User: How can a nanobody grip a mostly helical surface where greasy side chains lie among polar and charged ones? The target is a DNA-binding MarR family transcriptional regulator from Pasteurellaceae.

Target sequence: MNPLDKLSSLSAQLSQIYAQWAKQYNLTLNELRFLYHINAQGSCSPSEIGDKWSLPKQTVTSVCKQLSQKGFLRFSPDHKDKRAKRIELTPAGLAFTQPMIENLIRLEYQASADFDQEKITLLLTEIERWQAMLNHYLNNQ

Starting nanobody: QLQLVESGGGLVQAGGSMRLSCAASRNPYILPEGWHRQAPGKQRELVAKISGDKIKYADSVKGRFTISRDNTKNTVYLQMNSLKVEDTAVYYCAAIDFYTWKTYWGQGTQVTVSS

Predicted starting complex, target first:
């Protein structure tokens, strides 16, 4: 398996680890990702999260609908773009999300500390550089 | 808008003791890990860092300073004993921000050691 195939496989395995963890909260991975980012930002646009995870617009809409049906999201107009919407957690959404995220971050902190936080930073930096090179030759040449 | 609540500091005589604390306020993504200090005209330098069970001290403070963490309060403490005039500096709490994976710095706490 060449390095690029291996990296893709490892990325899928990492996603599955989080998807398995999210099941204890009756969440899909994408629902977890949305709650994680909304809680961190206070409010955001759905497209910001979709762009971060390269999600199709239909997927973003579906996740927002699912979380709204659970009573976790509310929508408001974007002050900078009246056609866009902002999403934020309802009081029920915050009460559900806060202890879950605190638990997740505690576990991630323990894993990163046991491994090596400086190595994680180096790995992320080098992967970003590799992605930029690959994108240049595949898509911008 | 403060993500870290720093406390402690002030004036103390050489040979004295002081305790600094740093807690993350209303942000579970910010995890305090230690202190750096900056004396006038000098570069900021590491004083102490605690990351999980791993602890690192600057050579100049080993045996005199002790760092600890209370995970239930998301707070780190720096116990500074046998203080020297050269310990005079602004002490900045350093935290890891798990949302950005970058260092988040406190506003700083002045520690002044008089002879």
């Amino acid at each position: 398996m060449n390095p690029l195939d291996k990296l893709s496989s490892l990325s899928a395995q990492l996603s599955q680890i989080y998807a398995q963890w999210a099941k204890q909260y009756n969440l899909t991975l994408n629902e977890l990702r949305f709650l994680y980012h909304i809680n961190a930002q206070g409010s955001c646009s759905p497209s910001e999260i979709g762009d971060k995870w390269s999600l199709p617009k239909q997927t973003v809409t579906s996740v927002c609908k699912q979380l709204s049906q659970k009573g976790f999201l509310r929508f408001s107009p974007d002050h900078k773009d009246k056609r866009a919407k902002r999403i934020e957690l309802t009081p029920a959404g915050l009460a559900f999300t806060q202890p879950m995220i605190e638990n997740l971050i505690r576990l991630e902190y323990q894993a990163s500390a046991d491994f090596d936080q400086e190595k994680i930073t180096l790995l992320l930096t080098e992967i970003e550089r590799w992605q930029a090179m690959l994108n240049h030759y595949l898509n911008n040449q | 808008q403060l993500q870290l609540v720093e406390s402690g500091g002030g004036l103390v005589q050489a040979g004295g003791s002081m305790r600094l604390s740093c807690a993350a306020s209303r942000n579970p993504y910010i995890l305090p890990e230690g202190w750096h200090r900056q004396a006038p005209g000098k570069q900021r330098e590491l004083v102490a860092k605690i990351s999980g069970d791993k602890i690192k001290y600057a050579d100049s403070v080993k045996g005199r300073f002790t760092i600890s963490r209370d995970n239930t309060k998301n707070t780190v403490y720096l116990q500074m004993n046998s203080l020297k005039v050269e310990d005079t500096a602004v002490y900045y709490c350093a935290a890891i921000d798990f949302y950005t994976w970058k260092t988040y710095w406190g506003q700083g706490t002045q520690v002044t050691v008089s002879s």

Reply: It has to cover nonpolar surface without stranding polar groups. Every structure and outcome here is a computational prediction, not a measurement. Numbering is sequential along each chain, not by an antibody scheme. Each candidate modifies the incumbent, the best binder so far.

User: Do aspartate in place of Gly52 and valine in place of both Phe98 and Tyr99 strengthen the binder's hold?

Reply: No, predicted binding weakens, and no reliable pose emerges. Originally, Gly52's backbone in CDR2 hydrogen-bonds to target Tyr109. In CDR3, Phe98 rests against target Ile105, Glu108 and Tyr109, and Tyr99 against target Tyr36, His37, Ala40 and Gln41. Losing two rings may cost packing, but no single substitution can be blamed.

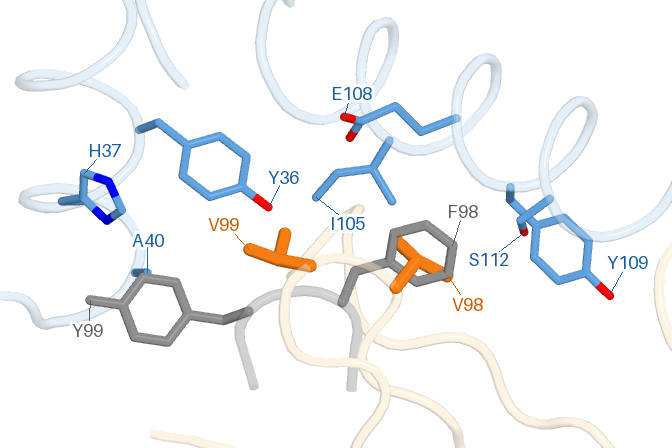
Valine in place of Phe98 and Tyr99, overlaid on the incumbent's pose, with old side chains gray, new ones orange and target residues, including Tyr36 and Tyr109, blue. Dashes in these pictures mark polar contacts in a single prediction; only those that persist from model to model count as bonds in the text.

User: How would binding shift with tyrosine in place of Phe98?

Reply: It would likely weaken. The candidate has no dependable pose, but the added hydroxyl may be poorly accommodated where the ring meets target Ile105 and Tyr109.

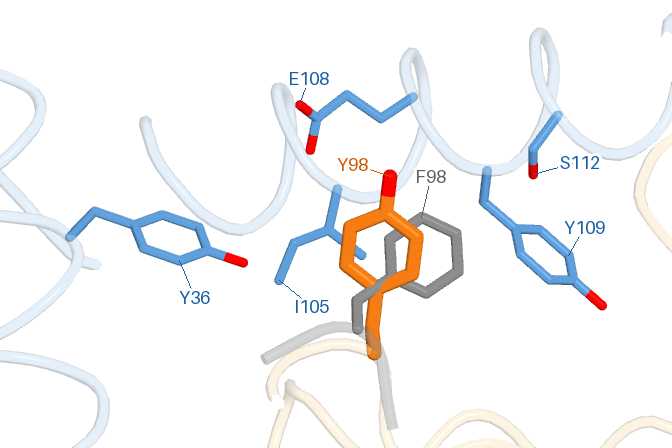
Tyrosine in place of Phe98, near target Ile105, Glu108 and Tyr109.

User: Is lysine in place of Trp101 tolerated without loss of affinity?

Reply: No, predicted affinity falls sharply, leaving the pose uncertain. This CDR3 tryptophan covers target Gln117, Ile120, Thr121 and Leu124 and hydrogen-bonds to Thr121. A flexible, charged chain presumably cannot replace that broad ring.

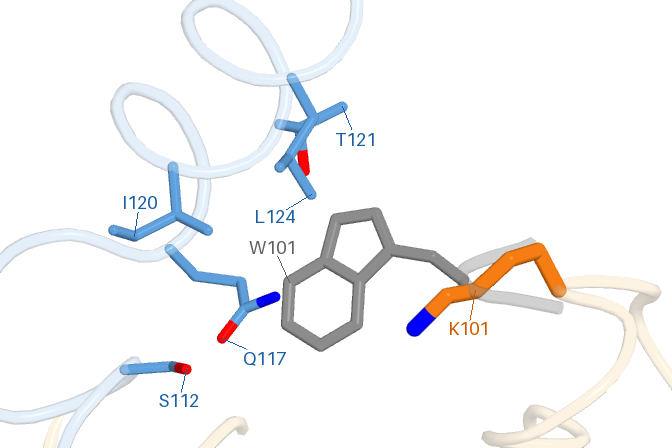
Lysine in place of Trp101, near target Ile120 and Thr121.

User: Rate valine in place of Ser51: helps, hurts, or neutral?

Reply: It helps, by prediction, and this candidate becomes the incumbent. The CDR2 serine only grazes target Tyr109, Ala113 and Gln117, whereas valine nestles against them. That nonpolar packing apparently outweighs losing binder Gly52's hydrogen bond and binder Trp101's contact with target Leu124.

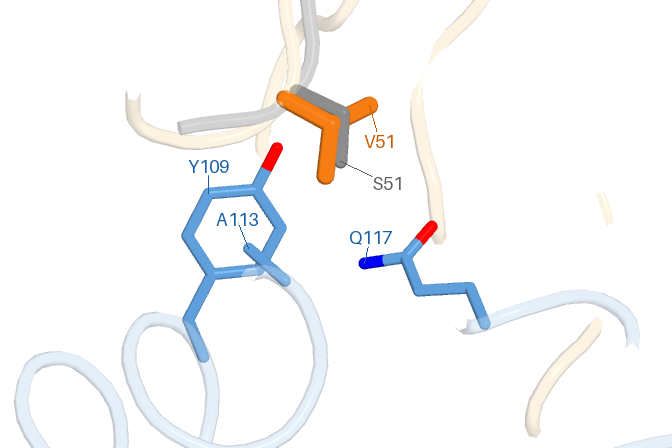
Valine in place of Ser51, near target Tyr109, Ala113 and Gln117.

User: Does asparagine in place of Phe98 strengthen the hold?

Reply: No, modelled binding gets weaker. Asparagine keeps contact with target Ile105 but gives up Glu108 and Tyr109, suggesting that a small amide cannot span this patch. Binder Tyr29 also loses its hydrogen bond to the backbone of target Ala40.

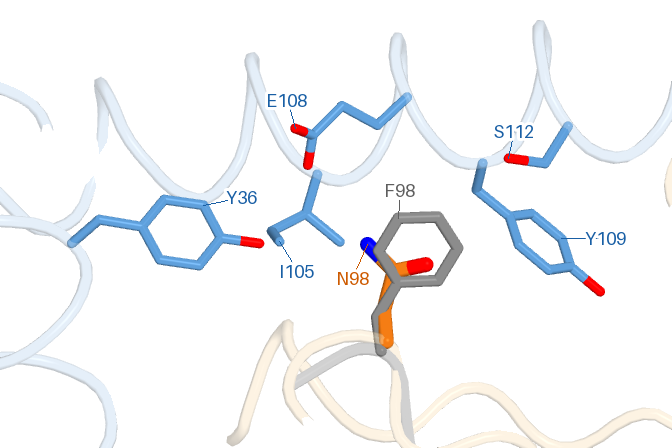
Asparagine in place of Phe98, near target Ile105, Glu108 and Tyr109.

User: How would binding shift with phenylalanine in place of Leu31?

Reply: It would probably strengthen, so the substitution is kept. The incumbent's CDR1 leucine leans on target Tyr109, while the ring also reaches Ile105 and Arg106. Binder Pro28 gains contact with target Ile105, and binder Phe98 with target Ser112. Broader packing seems to repay binder Tyr29's lost hydrogen bonds to target Tyr36 and Asn39.

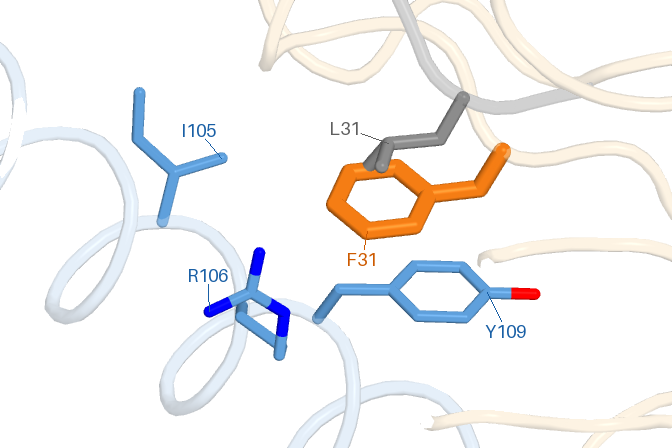
Phenylalanine in place of Leu31, near target Ile105, Arg106 and Tyr109.

User: Is threonine in place of Glu33 tolerated?

Reply: No, much of the predicted affinity is lost. This CDR1 glutamate hydrogen-bonds to target Tyr109 and Gln117; threonine, probably too short, merely brushes Tyr109. Binder Val51 also loses contact with target Gln117, and binder Lys54 its hydrogen bond to target Phe115's backbone.

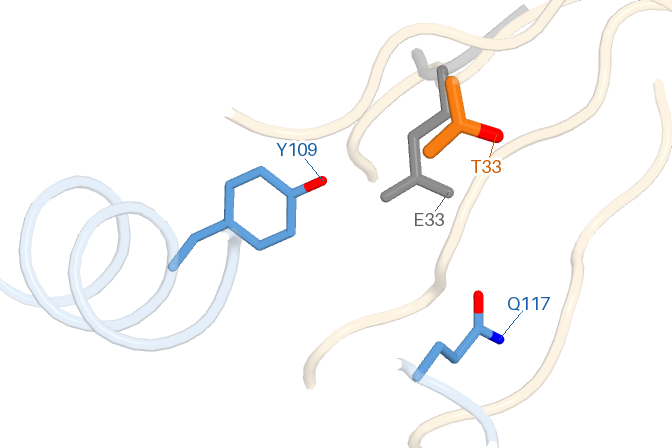
Threonine in place of Glu33, near target Tyr109 and Gln117.

User: Rate leucine in place of Gly52: helps, hurts, or neutral?

Reply: It hurts predicted binding. Glycine skims target Ala113 and Asp114, while leucine presses on Tyr109, Gln110 and Ala113, and binder Tyr29 regains hydrogen bonds. However, binder Lys54 loses its bond to target Phe115, and binder Ile96 its contact with target Tyr109. The added bulk may shift how the nanobody sits.

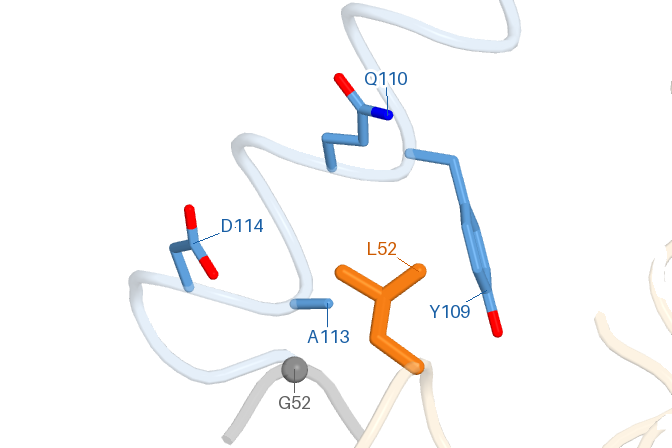
Leucine in place of Gly52, near target Tyr109, Gln110 and Ala113.

User: Does phenylalanine in place of Gly52 strengthen the hold?

Reply: No, computed binding is far weaker, with no trustworthy pose. Taken with leucine, this suggests little room beside target Ala113, or a loop shape that needs glycine.

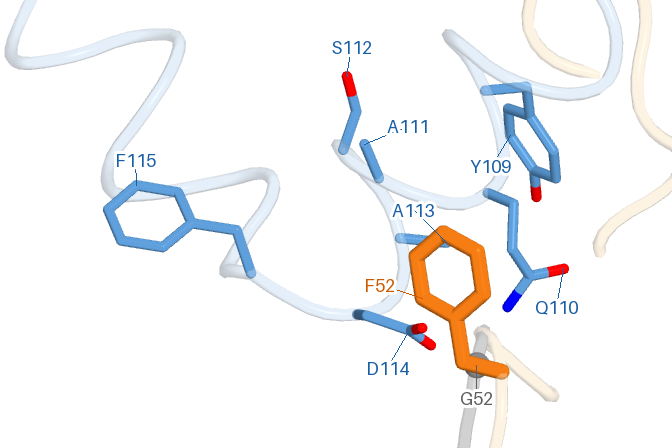
Phenylalanine in place of Gly52, overlaid on the incumbent's pose near target Tyr109 through Phe115.

User: How would binding shift with phenylalanine in place of Tyr29, serine in place of Val51 and leucine in place of Phe98?

Reply: It would likely weaken greatly, and the new contacts are uncertain. In the incumbent, Tyr29 of CDR1 meets target Tyr36, Ala40 and Ile105; Val51 meets target Ala113 and Gln117; and Phe98 meets target Glu108, Tyr109 and Ser112. Serine reverses an earlier gain and leucine removes a ring, but the three effects cannot be separated.

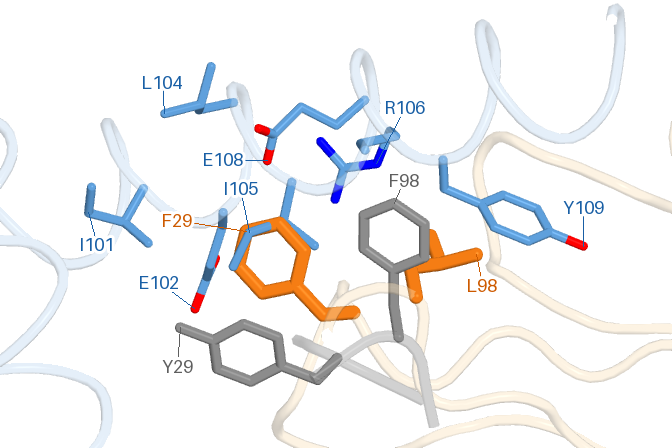
Phenylalanine in place of Tyr29 and leucine in place of Phe98, overlaid on the incumbent's pose near target Ile105 and Tyr109.

User: Are phenylalanine in place of Tyr29, lysine in place of Asp53 and leucine in place of Ile96 tolerated together?

Reply: Yes, predicted affinity even improves, and all three carry forward. Phe29 keeps the tyrosine's packing, and Leu96 in CDR3 touches target Tyr109 as isoleucine does. In CDR2, Asp53 has no lasting contact, while Lys53 just reaches target Asp114, perhaps improving the charge match. Binder Phe98 loses target Ser112. These contacts do not clearly explain the gain, which belongs to the set.

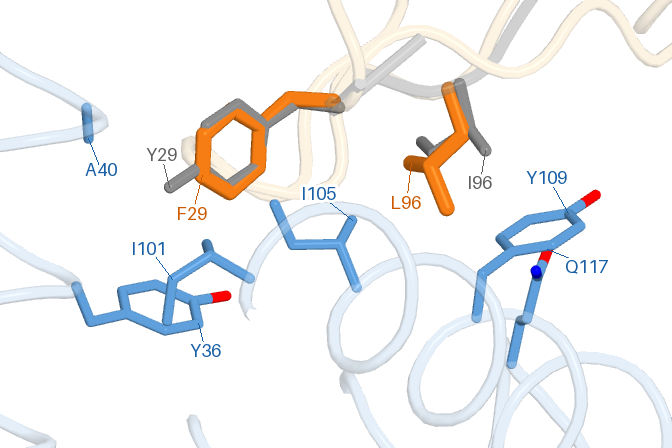
Phenylalanine in place of Tyr29 and leucine in place of Ile96, near target Tyr36, Ile105 and Tyr109.

User: Rate asparagine in place of Asp97: helps, hurts, or neutral?

Reply: Neutral, by prediction, so the incumbent stays. Neither residue at this CDR3 position steadily touches the target, which may be why the charge matters little.

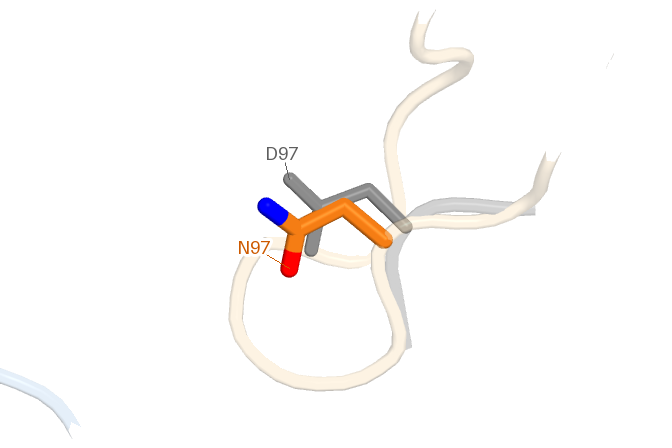
Asparagine in place of Asp97, with no target residue close enough to draw.

User: Does tyrosine in place of Glu33 strengthen the hold?

Reply: No, binding is expected to weaken. Tyrosine forms no persistent contact, forfeiting the hydrogen bonds to target Tyr109 and Gln117. As with threonine, a hydroxyl seems a poor replacement for a well-placed carboxylate.

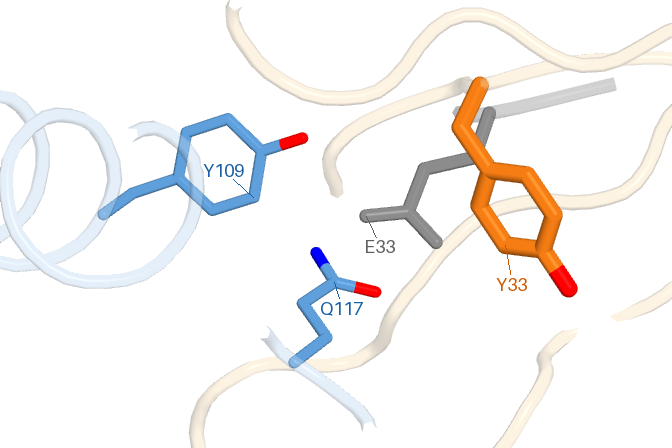
Tyrosine in place of Glu33, near target Tyr109 and Gln117.

User: How would binding shift with arginine in place of Phe29?

Reply: It would likely weaken. The ring lies against target Tyr36, Ala40 and Ile105, whereas arginine only grazes Ile105; this largely nonpolar patch probably suits a charge poorly. Target Ile105 also trades contact with binder Pro28 for binder Phe98.

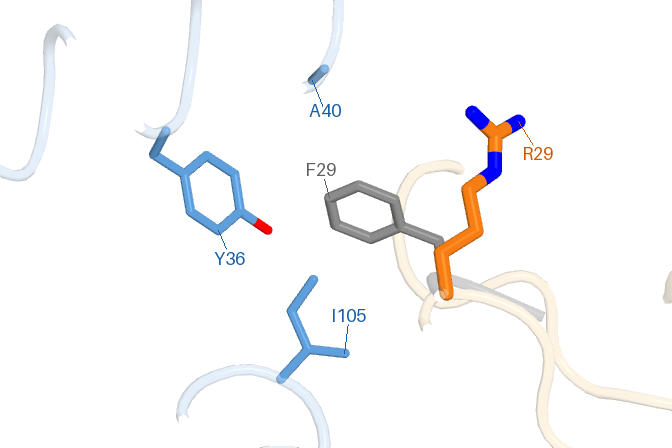
Arginine in place of Phe29, near target Tyr36, Ala40 and Ile105.

User: Is aspartate in place of Phe31 tolerated?

Reply: No, predicted affinity drops steeply, and no convincing pose remains. The ring covers target Ile105, Arg106 and Tyr109. Despite the nearby arginine, a small carboxylate presumably cannot make up for that packing.

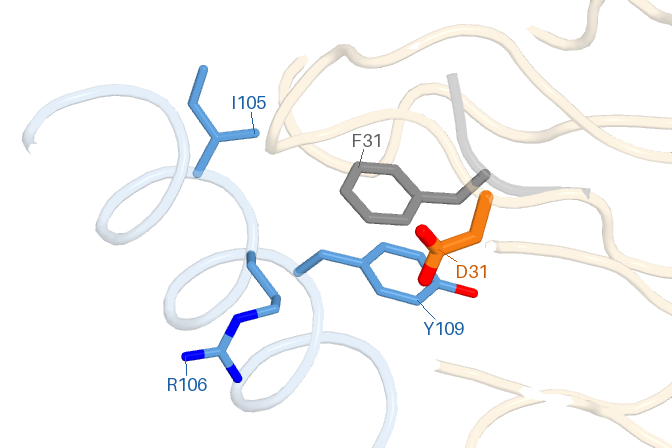
Aspartate in place of Phe31, overlaid on the incumbent's pose near target Ile105, Arg106 and Tyr109.

User: Which design comes out best, and what does this target want?

Reply: The best carries Phe29, Phe31, Val51, Lys53 and Leu96. It is predicted to bind far better than the start, with a confidently modelled interface.

Final sequence: QLQLVESGGGLVQAGGSMRLSCAASRNPFIFPEGWHRQAPGKQRELVAKIVGKKIKYADSVKGRFTISRDNTKNTVYLQMNSLKVEDTAVYYCAALDFYTWKTYWGQGTQVTVSS

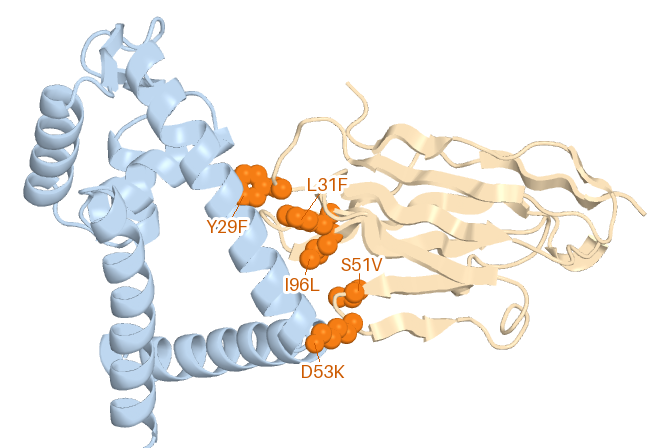
The final complex, target pale blue and binder pale orange, with substituted side chains as orange spheres.

The predictions favor nonpolar coverage around target Ile105 and Tyr109, supplied by binder phenylalanines at 29, 31 and 98, alongside Pro28 and Leu96. They also favor a compact valine at binder position 51 against target Ala113 and Gln117, and tryptophan at 101 over target Ile120 and Thr121.

Among polar contacts, they favor binder Glu33 bridging target Tyr109 and Gln117. The final model also hydrogen-bonds binder Tyr99 to target Gln41 and salt-bridges binder Lys54 to target Asp116, though neither position is tested alone.

In the binder, the predictions discourage charged replacements for the rings at 29, 31 and 101, added polarity at 98, loss of the carboxylate at 33, and bulk in place of Gly52, even when it adds contacts.